Designing a minibinder for a PAS domain from Fodinicurvata

How can a small protein cover an oily patch without stranding the charges around it? That is the problem posed by this site on a PAS domain-containing protein from Fodinicurvata, where leucine, methionine and proline side chains lie among arginines and aspartates. All structures and outcomes here are computed rather than measured, so any predicted effect on binding may be mistaken.

Target sequence: MGIATELYTVRSARVRHVHDYWNELRGARFAPTRAEIDPADLRDLLPSILMVDIEPEPFRVRYRLVGTQVAEVSGFDFTGRYLDELGFVSLEGEFQRTYQRVWREQVPVYTRPLWPFDSELQTRYDLGVFPLSDDGRTVTRALAIEGYEEIEKKPSIQQRNFDWQRRRTIL

Starting binder, 75 residues: MKKYSKDENSSKIAADLLEVGVEEAEDFIRNTDDPDAAFLLELVMIMANLQAKADGDDELAETAEEHAKVARRLR

Here is the predicted structure of the unmutated complex.
Amino acid sequence: MGIATELYTVRSARVRHVHDYWNELRGARFAPTRAEIDPADLRDLLPSILMVDIEPEPFRVRYRLVGTQVAEVSGFDFTGRYLDELGFVSLEGEFQRTYQRVWREQVPVYTRPLWPFDSELQTRYDLGVFPLSDDGRTVTRALAIEGYEEIEKKPSIQQRNFDWQRRRTIL
Amino acid sequence: MKKYSKDENSSKIAADLLEVGVEEAEDFIRNTDDPDAAFLLELVMIMANLQAKADGDDELAETAEEHAKVARRLR
Repeated sequence: MGIATELYTVRSARVRHVHDYWNELRGARFAPTRAEIDPADLRDLLPSILMVDIEPEPFRVRYRLVGTQVAEVSGFDFTGRYLDELGFVSLEGEFQRTYQRVWREQVPVYTRPLWPFDSELQTRYDLGVFPLSDDGRTVTRALAIEGYEEIEKKPSIQQRNFDWQRRRTIL
Repeated sequence: MKKYSKDENSSKIAADLLEVGVEEAEDFIRNTDDPDAAFLLELVMIMANLQAKADGDDELAETAEEHAKVARRLR
């Protein structure tokens, strides 16, 4: 039930698309397996997708895939790194709690994080995080999708050199 | 070709594999100690194909597509 309530606040078509795909794959289970994800089905969304491994004790999130647009927006490719190693400052706690909720409650979680380069303008993007379960009992992985539709309306991101690479230490 | 552990950055591994042929990409998948290697490589090669097409680099796009097919066959 919580999934449907949070989904109705999601503005991103990308996030809704992944929700529908994930929900169809899982059927009556709380999550599909990682093996059931077909990369070809997600082709056009892959630049905005992340995949993570979730380790339980201690709780840690390790990025296994970072979409090329995610890396571009973040200013670097953090594939292979742990969330707690990235220096995301104020966003680390929010992302940690999001993944922890997915892992503990075994449901998708939808949030609208502040875009880190423009906190004064309150620009937000959409994040959906979806559990994956290989054993049908525990969440050891997650699929995430970042909806940048609001950020993409800003020509400077799409048309100019990225200044945020020089600002990644603020993140 | 370098040997890679499952702790290495799969995007960097994919960049290295784009400079070699499909037989070396297959050898990488078969020799890695990562049960997700074929799946992750397919994902990264699809993204590389998309980027190469956007850049107008037809040769790289074809290489990425062929590597994605190898990874798909092996997953």

In the starting model, the binder's helix 3 lies across target Pro39, Met51, Leu46 and Leu65, with its first turn near target Arg34, Arg64 and Arg141. The binder's N-terminal loop and helix 1 run along target Arg62, Arg64, Asp77 and Thr79, while helix 4 approaches target Asp38. Each candidate carries changes to the binder and is compared with the parent sequence, meaning the best design so far.

Candidate 1. What does p.Asp7Gln/p.Asp34Trp/p.Asp36Tyr do? Prediction: It underperforms the parent sequence in silico by a wide margin and is dropped. In the parent, the backbone of loop residue Asp7 hydrogen-bonds to target Arg62. Asp34, just before helix 3, forms a salt bridge with target Arg64, and Asp36, within that helix, pairs with target Arg34, Arg64 and Arg141. The candidate has no reliable bound arrangement. Neutral rings probably serve this arginine cluster poorly, though the changes cannot be judged separately.

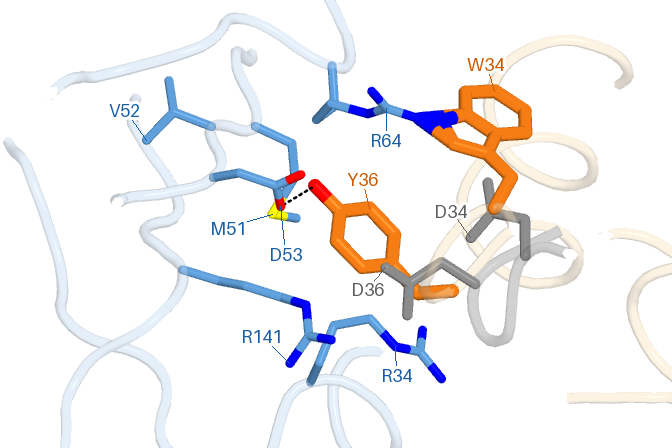
The p.Asp36Tyr/p.Asp34Trp changes near target Arg34, Arg64 and Arg141, with old side chains gray, new ones orange and target residues blue. Dashes in these pictures mark polar contacts in a single prediction; the text goes by what most predictions agree on, which may be fewer bonds.

Candidate 2. How does p.Leu43Gln, in the middle of helix 3, fare? Prediction: It outperforms in silico and becomes the parent sequence. Leucine rests against target Pro39, Leu46 and Leu65; glutamine keeps those contacts and also reaches target Met51. Its longer, unbranched side chain may fit the space well, although the contacts do not show why a polar group is favored here.

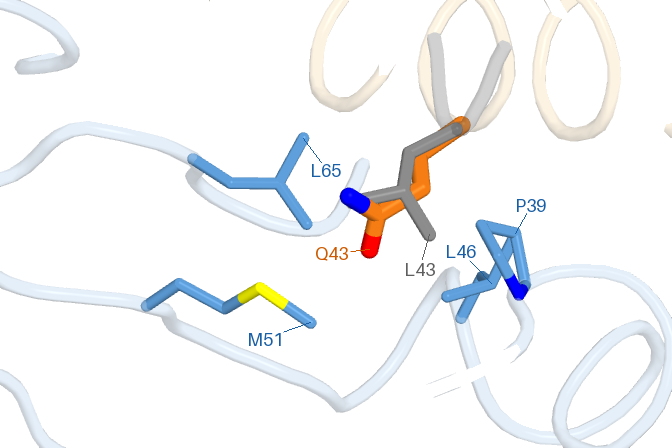
The p.Leu43Gln change among target Pro39, Leu46, Met51 and Leu65.

Candidate 3. What comes of p.Tyr4Ser/p.Ile46Tyr/p.Met47His? Prediction: This combination underperforms badly in silico, and the parent sequence stays. Tyr4, in the N-terminal loop, has no lasting target contact. On helix 3, Ile46 covers target Pro39, Arg43 and Leu46, while Met47 lies across target Leu46, Pro47, Leu65, Gly67 and Thr68. The candidate cannot be placed with confidence. A rigid, polar histidine may suit that surface less than flexible methionine, but the changes are not separated.

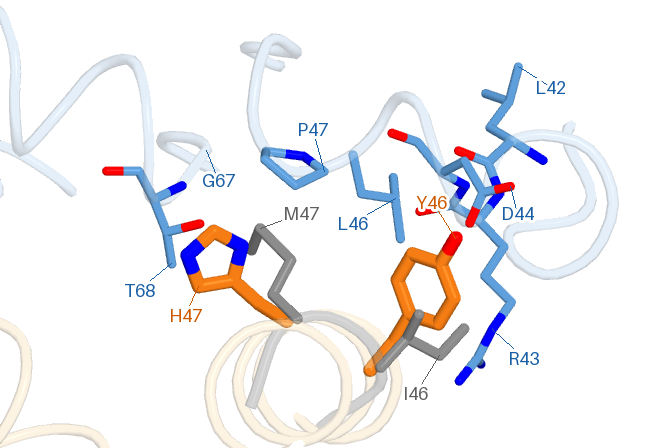
The p.Met47His/p.Ile46Tyr changes laid onto the parent's pose, near target Arg43, Leu46, Pro47 and Thr68.

Candidate 4. And p.Lys6Glu/p.Asp34Glu/p.Asp36Tyr? Prediction: It heavily underperforms in silico and is set aside. Loop residue Lys6 only grazes target Arg62 and Gly80 in the parent, whereas Asp34 and Asp36 pair with the arginine cluster. Again no dependable complex emerges, even with an acid kept at position 34. The change shared with candidate 1 is p.Asp36Tyr, which makes the loss of that carboxylate a likely, though unisolated, cause.

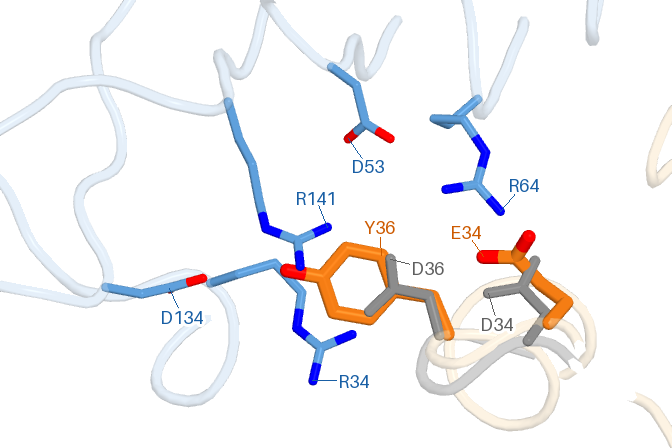
The p.Asp36Tyr/p.Asp34Glu changes laid onto the parent's pose, beside target Arg34, Asp53, Arg64 and Arg141.

Candidate 5. What happens with p.Leu50Gln, farther along helix 3? Prediction: The candidate underperforms in silico by a large margin, so the parent sequence stands. Leucine's packing against target Arg43 and Pro47 gives way to a hydrogen bond with the backbone of target Arg43. Binder Asn49 also loses its hydrogen bond to that arginine, and binder Gln43 no longer reaches target Met51. In this setting, the new bond apparently fails to repay those losses, even though binder Lys53 no longer sits close to the like-charged target Arg43.

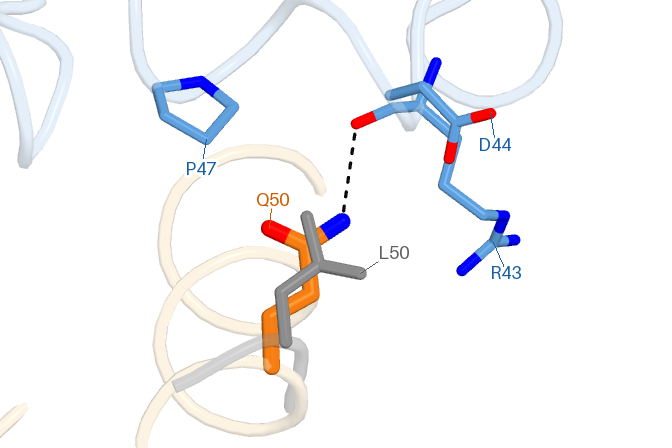
The p.Leu50Gln change beside target Arg43, Asp44 and Pro47.

Candidate 6. How does p.Asp7Leu/p.Ile46Tyr compare? Prediction: It outperforms the parent sequence in silico, and both changes are carried forward. Neither residue at position 7 contacts the target steadily here. Tyr46 keeps isoleucine's contacts with target Pro39, Arg43 and Leu46 and adds target Ala40. The binder shifts: its Ser10 hydrogen-bonds to target Asp77 and Thr79, its Glu65 pairs with target Arg43, and its Leu50 leaves that arginine. The gain may come from this repositioning, and neither change can claim it alone. Tyr46 is evidently acceptable, which points to the other changes in candidate 3.

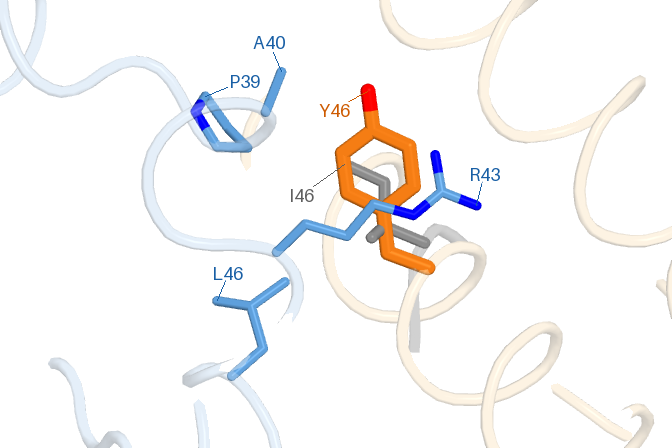
The p.Ile46Tyr change against target Pro39, Ala40, Arg43 and Leu46.

Candidate 7. What is the effect of p.Met47Tyr/p.Ala54Thr/p.Arg72Tyr? Prediction: In silico it underperforms severely, and nothing is kept. In the parent, Met47 rests on target Leu46, Leu65, Gly67 and Thr68, Ala54 on helix 3 has no steady partner, and Arg72 on helix 4 forms a salt bridge with target Asp38. No trustworthy placement is found for the candidate. A ring at position 47 may crowd the target, as it may in candidate 3, but losing the charge at position 72 could also matter.

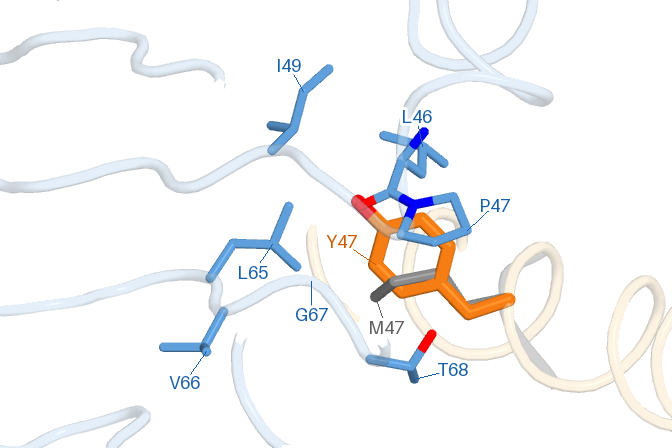
The p.Met47Tyr change laid onto the parent's pose, near target Leu46, Leu65, Gly67 and Thr68.

Candidate 8. What does p.Leu50Gln do in the current parent sequence? Prediction: It again underperforms by a wide margin in silico and is discarded. Leu50 now touches only target Pro47, yet with glutamine the model settles on no convincing complex. That nonpolar contact may help seat helix 3 in this background, though it hardly explains so large a loss.

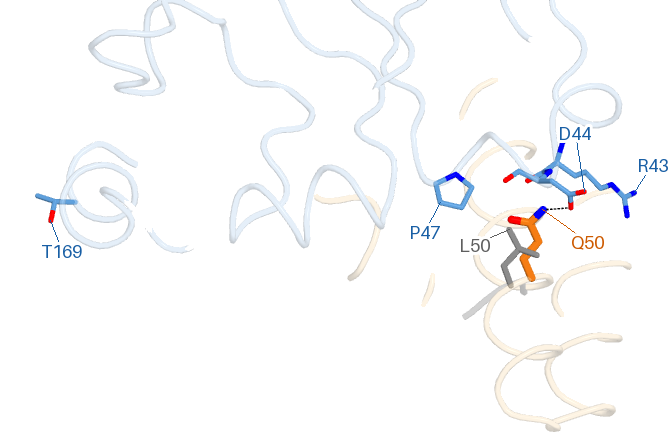
The p.Leu50Gln change near target Arg43, Asp44 and Pro47.

Candidate 9. What about p.Gln43Ser/p.Val44Gln/p.Leu50Gln, all on helix 3? Prediction: The trio outperforms in silico and becomes the new parent sequence. Ser43 keeps target Leu46 and Leu65 but gives up Pro39 and Met51. Gln44 lies against target Leu65, which valine only brushes, and Gln50 exchanges packing on target Pro47 for a hydrogen bond to the backbone of target Arg43. As the binder shifts, its Lys6 pairs with target Asp53 and leans on Arg64, while its Ser10 trades bonds with target Asp77 and Thr79 for one to the Arg64 backbone. Binder Ser11 also loses a backbone bond to target Asp77. Since Gln50 underperforms alone, the changes at 43 and 44 plausibly reseat the helix in a way that accommodates it.

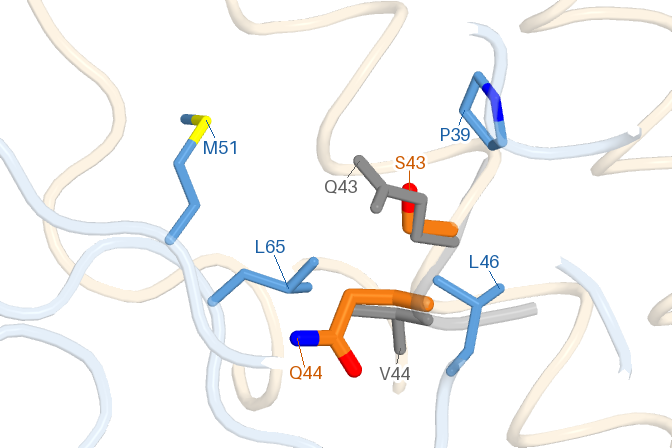
The p.Gln43Ser/p.Val44Gln changes beside target Pro39, Leu46, Met51 and Leu65.

Candidate 10. Where does p.Asn49Gln/p.Gln51Arg leave the design? Prediction: It roughly matches the parent sequence in silico and is not adopted. Both positions are on helix 3. The longer amide at 49 preserves the hydrogen bond to target Arg43, while Arg51 only skims target Thr68 and Arg168, replacing a glutamine with no steady contact. The interface seems to gain and lose little.

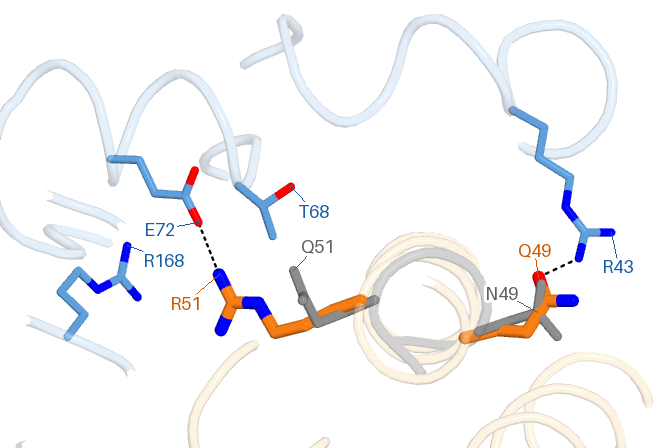
The p.Gln51Arg/p.Asn49Gln changes near target Arg43, Thr68 and Arg168.

Candidate 11. How does p.Met47Leu perform? Prediction: The two designs are about level in silico, so methionine stays. Leucine keeps target Leu46 and Thr68 and touches Pro47 in place of Gly67. Elsewhere, binder Ser11 and Asp36 gain packing on target Thr79 and Arg141 respectively, while binder Leu40 loses target Leu65. Either aliphatic side chain appears able to cover this nonpolar surface.

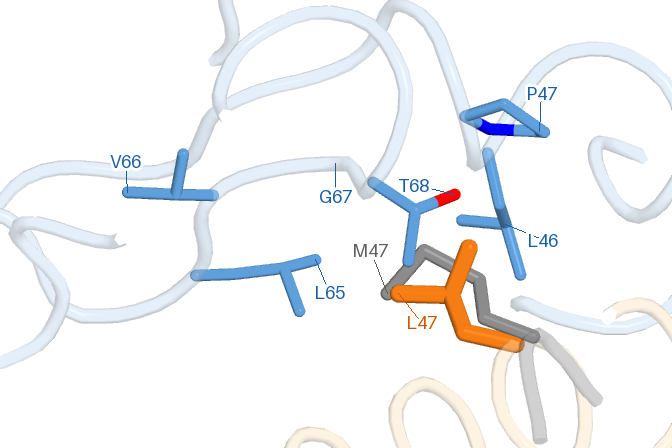
The p.Met47Leu change against target Leu46, Pro47, Gly67 and Thr68.

Candidate 12. What does p.Gln51Arg do by itself? Prediction: It makes little difference in silico, and the parent sequence is retained. Glutamine has no steady partner, and arginine makes only glancing contact with target Thr68. The position probably lies too far toward the rim for the added charge to matter.

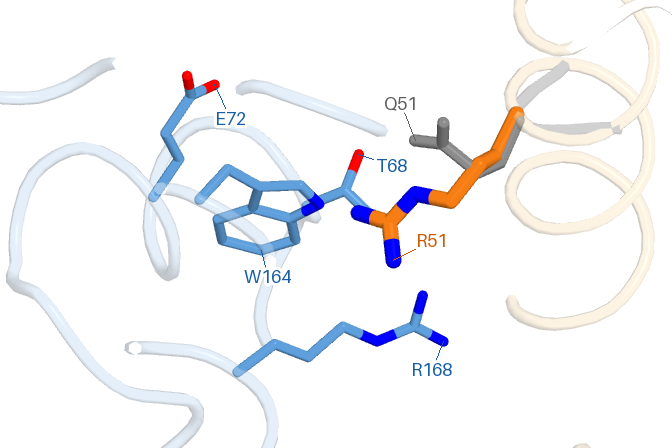
The p.Gln51Arg change near target Thr68, Glu72 and Arg168.

Candidate 13. And p.Asn9Ser, in the loop before helix 1? Prediction: The result is close to a tie in silico, leaving Asn9 in place. Serine keeps the hydrogen bond to the backbone of target Thr79 but loses asparagine's packing on that residue, and binder Leu7 gains a backbone bond to target Arg62. A small hydrogen-bonding side chain seems sufficient.

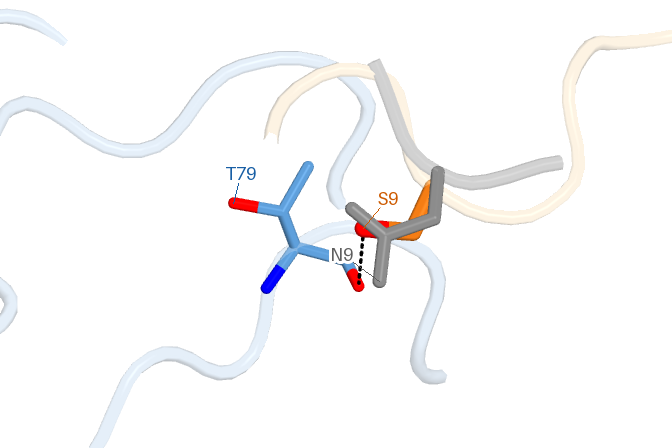
The p.Asn9Ser change beside target Thr79.

Candidate 14. What follows from the reversion p.Tyr46Ile? Prediction: It performs on a par with the parent sequence in silico and is not kept. Isoleucine covers target Pro39, Arg43 and Leu46 but not Ala40. Binder Asn49 and Glu65 lose their links to target Arg43, while binder Ser43 gains target Pro39. Tyrosine is thus dispensable in this background, perhaps because both side chains cover the same central patch.

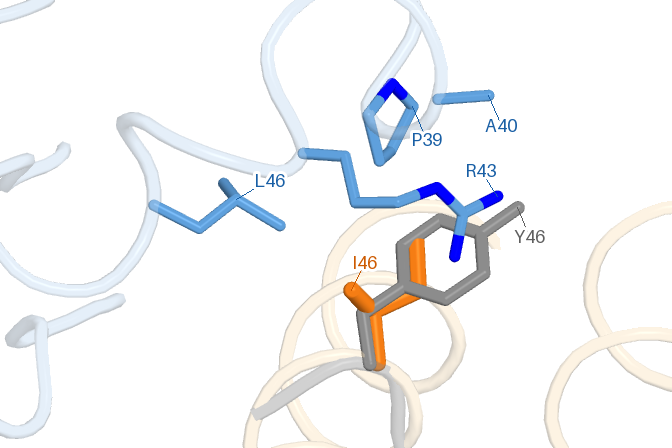
The p.Tyr46Ile change against target Pro39, Ala40, Arg43 and Leu46.

Candidate 15. How does p.Lys53Glu/p.Asp58Thr turn out? Prediction: Performance in silico is essentially unchanged, and so is the parent sequence. Lys53, late in helix 3, sits near the like-charged target Arg43. Glutamate removes that repulsion but finds no steady partner, and position 58 on helix 4 lacks one with either residue. The repulsion may be mild at this edge of the interface.

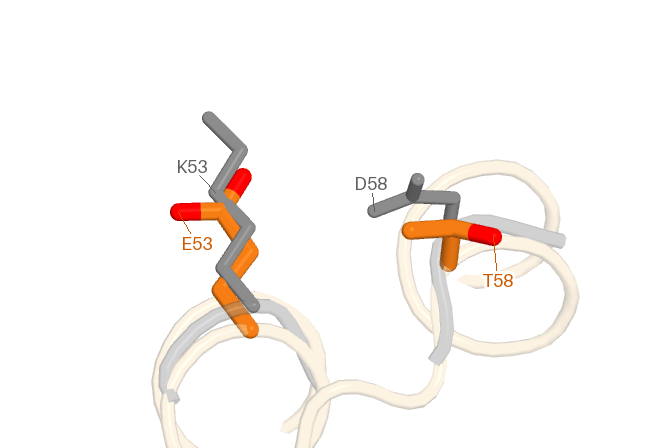
The p.Lys53Glu/p.Asp58Thr changes, with no target residue close enough to be drawn.

Candidate 16. What results from p.Asp34Ser/p.Glu42Arg/p.Gln44Ser? Prediction: It underperforms sharply in silico and is rejected. On helix 3, Arg42 turns an unfavorable approach to target Asp38 into a salt bridge while still touching target Pro39. However, Ser34 loses the salt bridge with target Arg64, and Ser44 scarcely reaches target Leu65. Binder Lys6 also lets go of target Asp53 and Arg64, and binder Pro35 loses its backbone hydrogen bond to target Arg34. These losses probably outweigh the new charge pair, though no change is isolated.

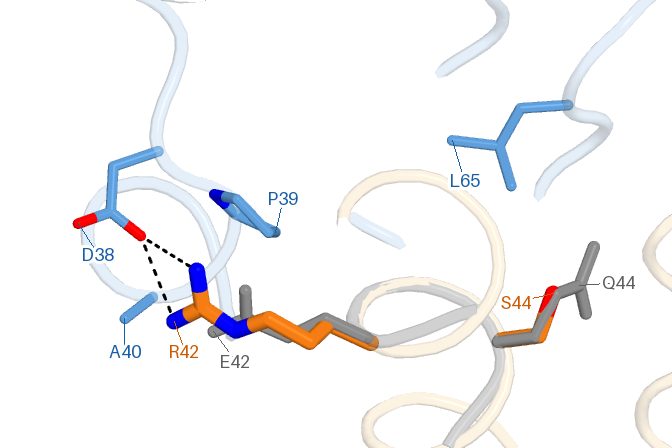
The p.Glu42Arg/p.Gln44Ser changes near target Asp38, Pro39 and Leu65.

Candidate 17. How does p.Glu8Gln/p.Ser43Met fare? Prediction: It runs about even with the parent sequence in silico, which remains in place. In the N-terminal loop, Gln8 keeps the backbone hydrogen bond to target Arg62 and adds a side-chain bond. Met43 adds target Pro39 to serine's contacts with Leu46 and Leu65, and binder Met47 regains target Leu65. The contacts do not explain why these additions bring no clear gain.

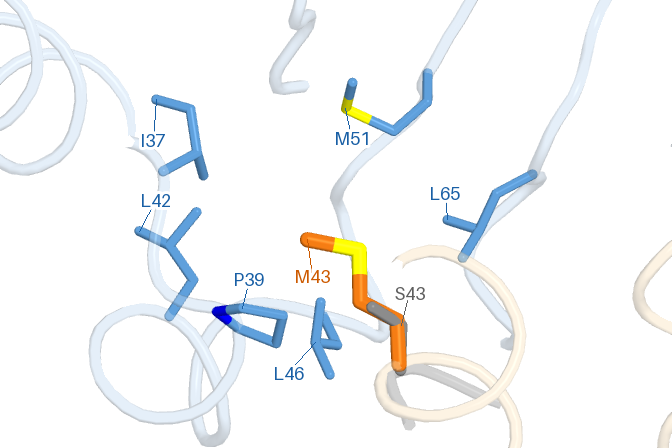
The p.Ser43Met change among target Pro39, Leu46, Met51 and Leu65.

Candidate 18. What does p.Ser5Thr/p.Tyr46Ile/p.Met47Leu give? Prediction: It is comparable to the parent sequence in silico and is not carried forward. Loop position 5 has no steady target contact either way. As when tried singly, Ile46 gives up target Ala40, and Leu47 swaps target Gly67 for Pro47. Nearby packing readjusts, and binder Asn49 loses its bond to target Arg43. The two helix 3 changes appear as tolerable together as apart.

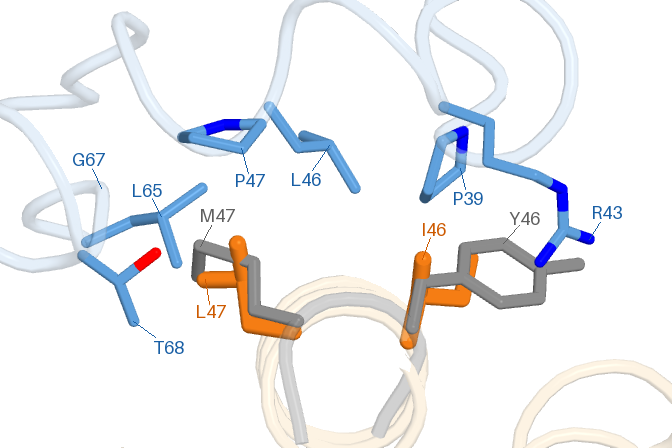
The p.Met47Leu/p.Tyr46Ile changes near target Pro39, Arg43, Leu46, Pro47 and Thr68.

The best design overall is candidate 9, which differs from the start by p.Asp7Leu/p.Leu43Ser/p.Val44Gln/p.Ile46Tyr/p.Leu50Gln. It far outperforms the starting binder in silico, and its interface is predicted with confidence.

Final binder: MKKYSKLENSSKIAADLLEVGVEEAEDFIRNTDDPDAAFLLESQMYMANQQAKADGDDELAETAEEHAKVARRLR

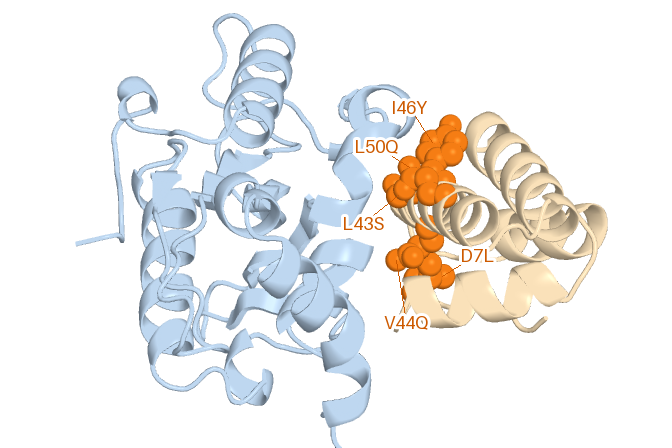
The whole final complex, with the target pale blue, the binder pale orange and side chains that differ from the start shown as orange spheres.

What does this target want from a binder? The predictions favor aspartates at binder positions 34 and 36, facing the cluster of target Arg34, Arg64 and Arg141. Every candidate that alters either one underperforms heavily, although always alongside other changes. The best model also pairs binder Lys6 with target Asp53, and binder Arg72 and Arg75 with target Asp38. Small polar residues at binder positions 9 to 11 hydrogen-bond to target Thr79, Arg64 and Asp77.

Along helix 3, Phe39 and Leu40, never varied here, cover target Pro39, Met51 and Leu65. The predictions favor methionine or leucine at binder position 47 and tyrosine or isoleucine at 46, and accept an amide at 49 for target Arg43. Position 43 need not be hydrophobic, since glutamine and serine each appear in an improved design. Gln50 is favored only in the company of Ser43 and Gln44.

The predictions argue against removing the aspartates at 34 and 36, placing a ring at 47, or introducing Gln50 alone. They show little benefit from adjusting charge at rim positions 51 and 53.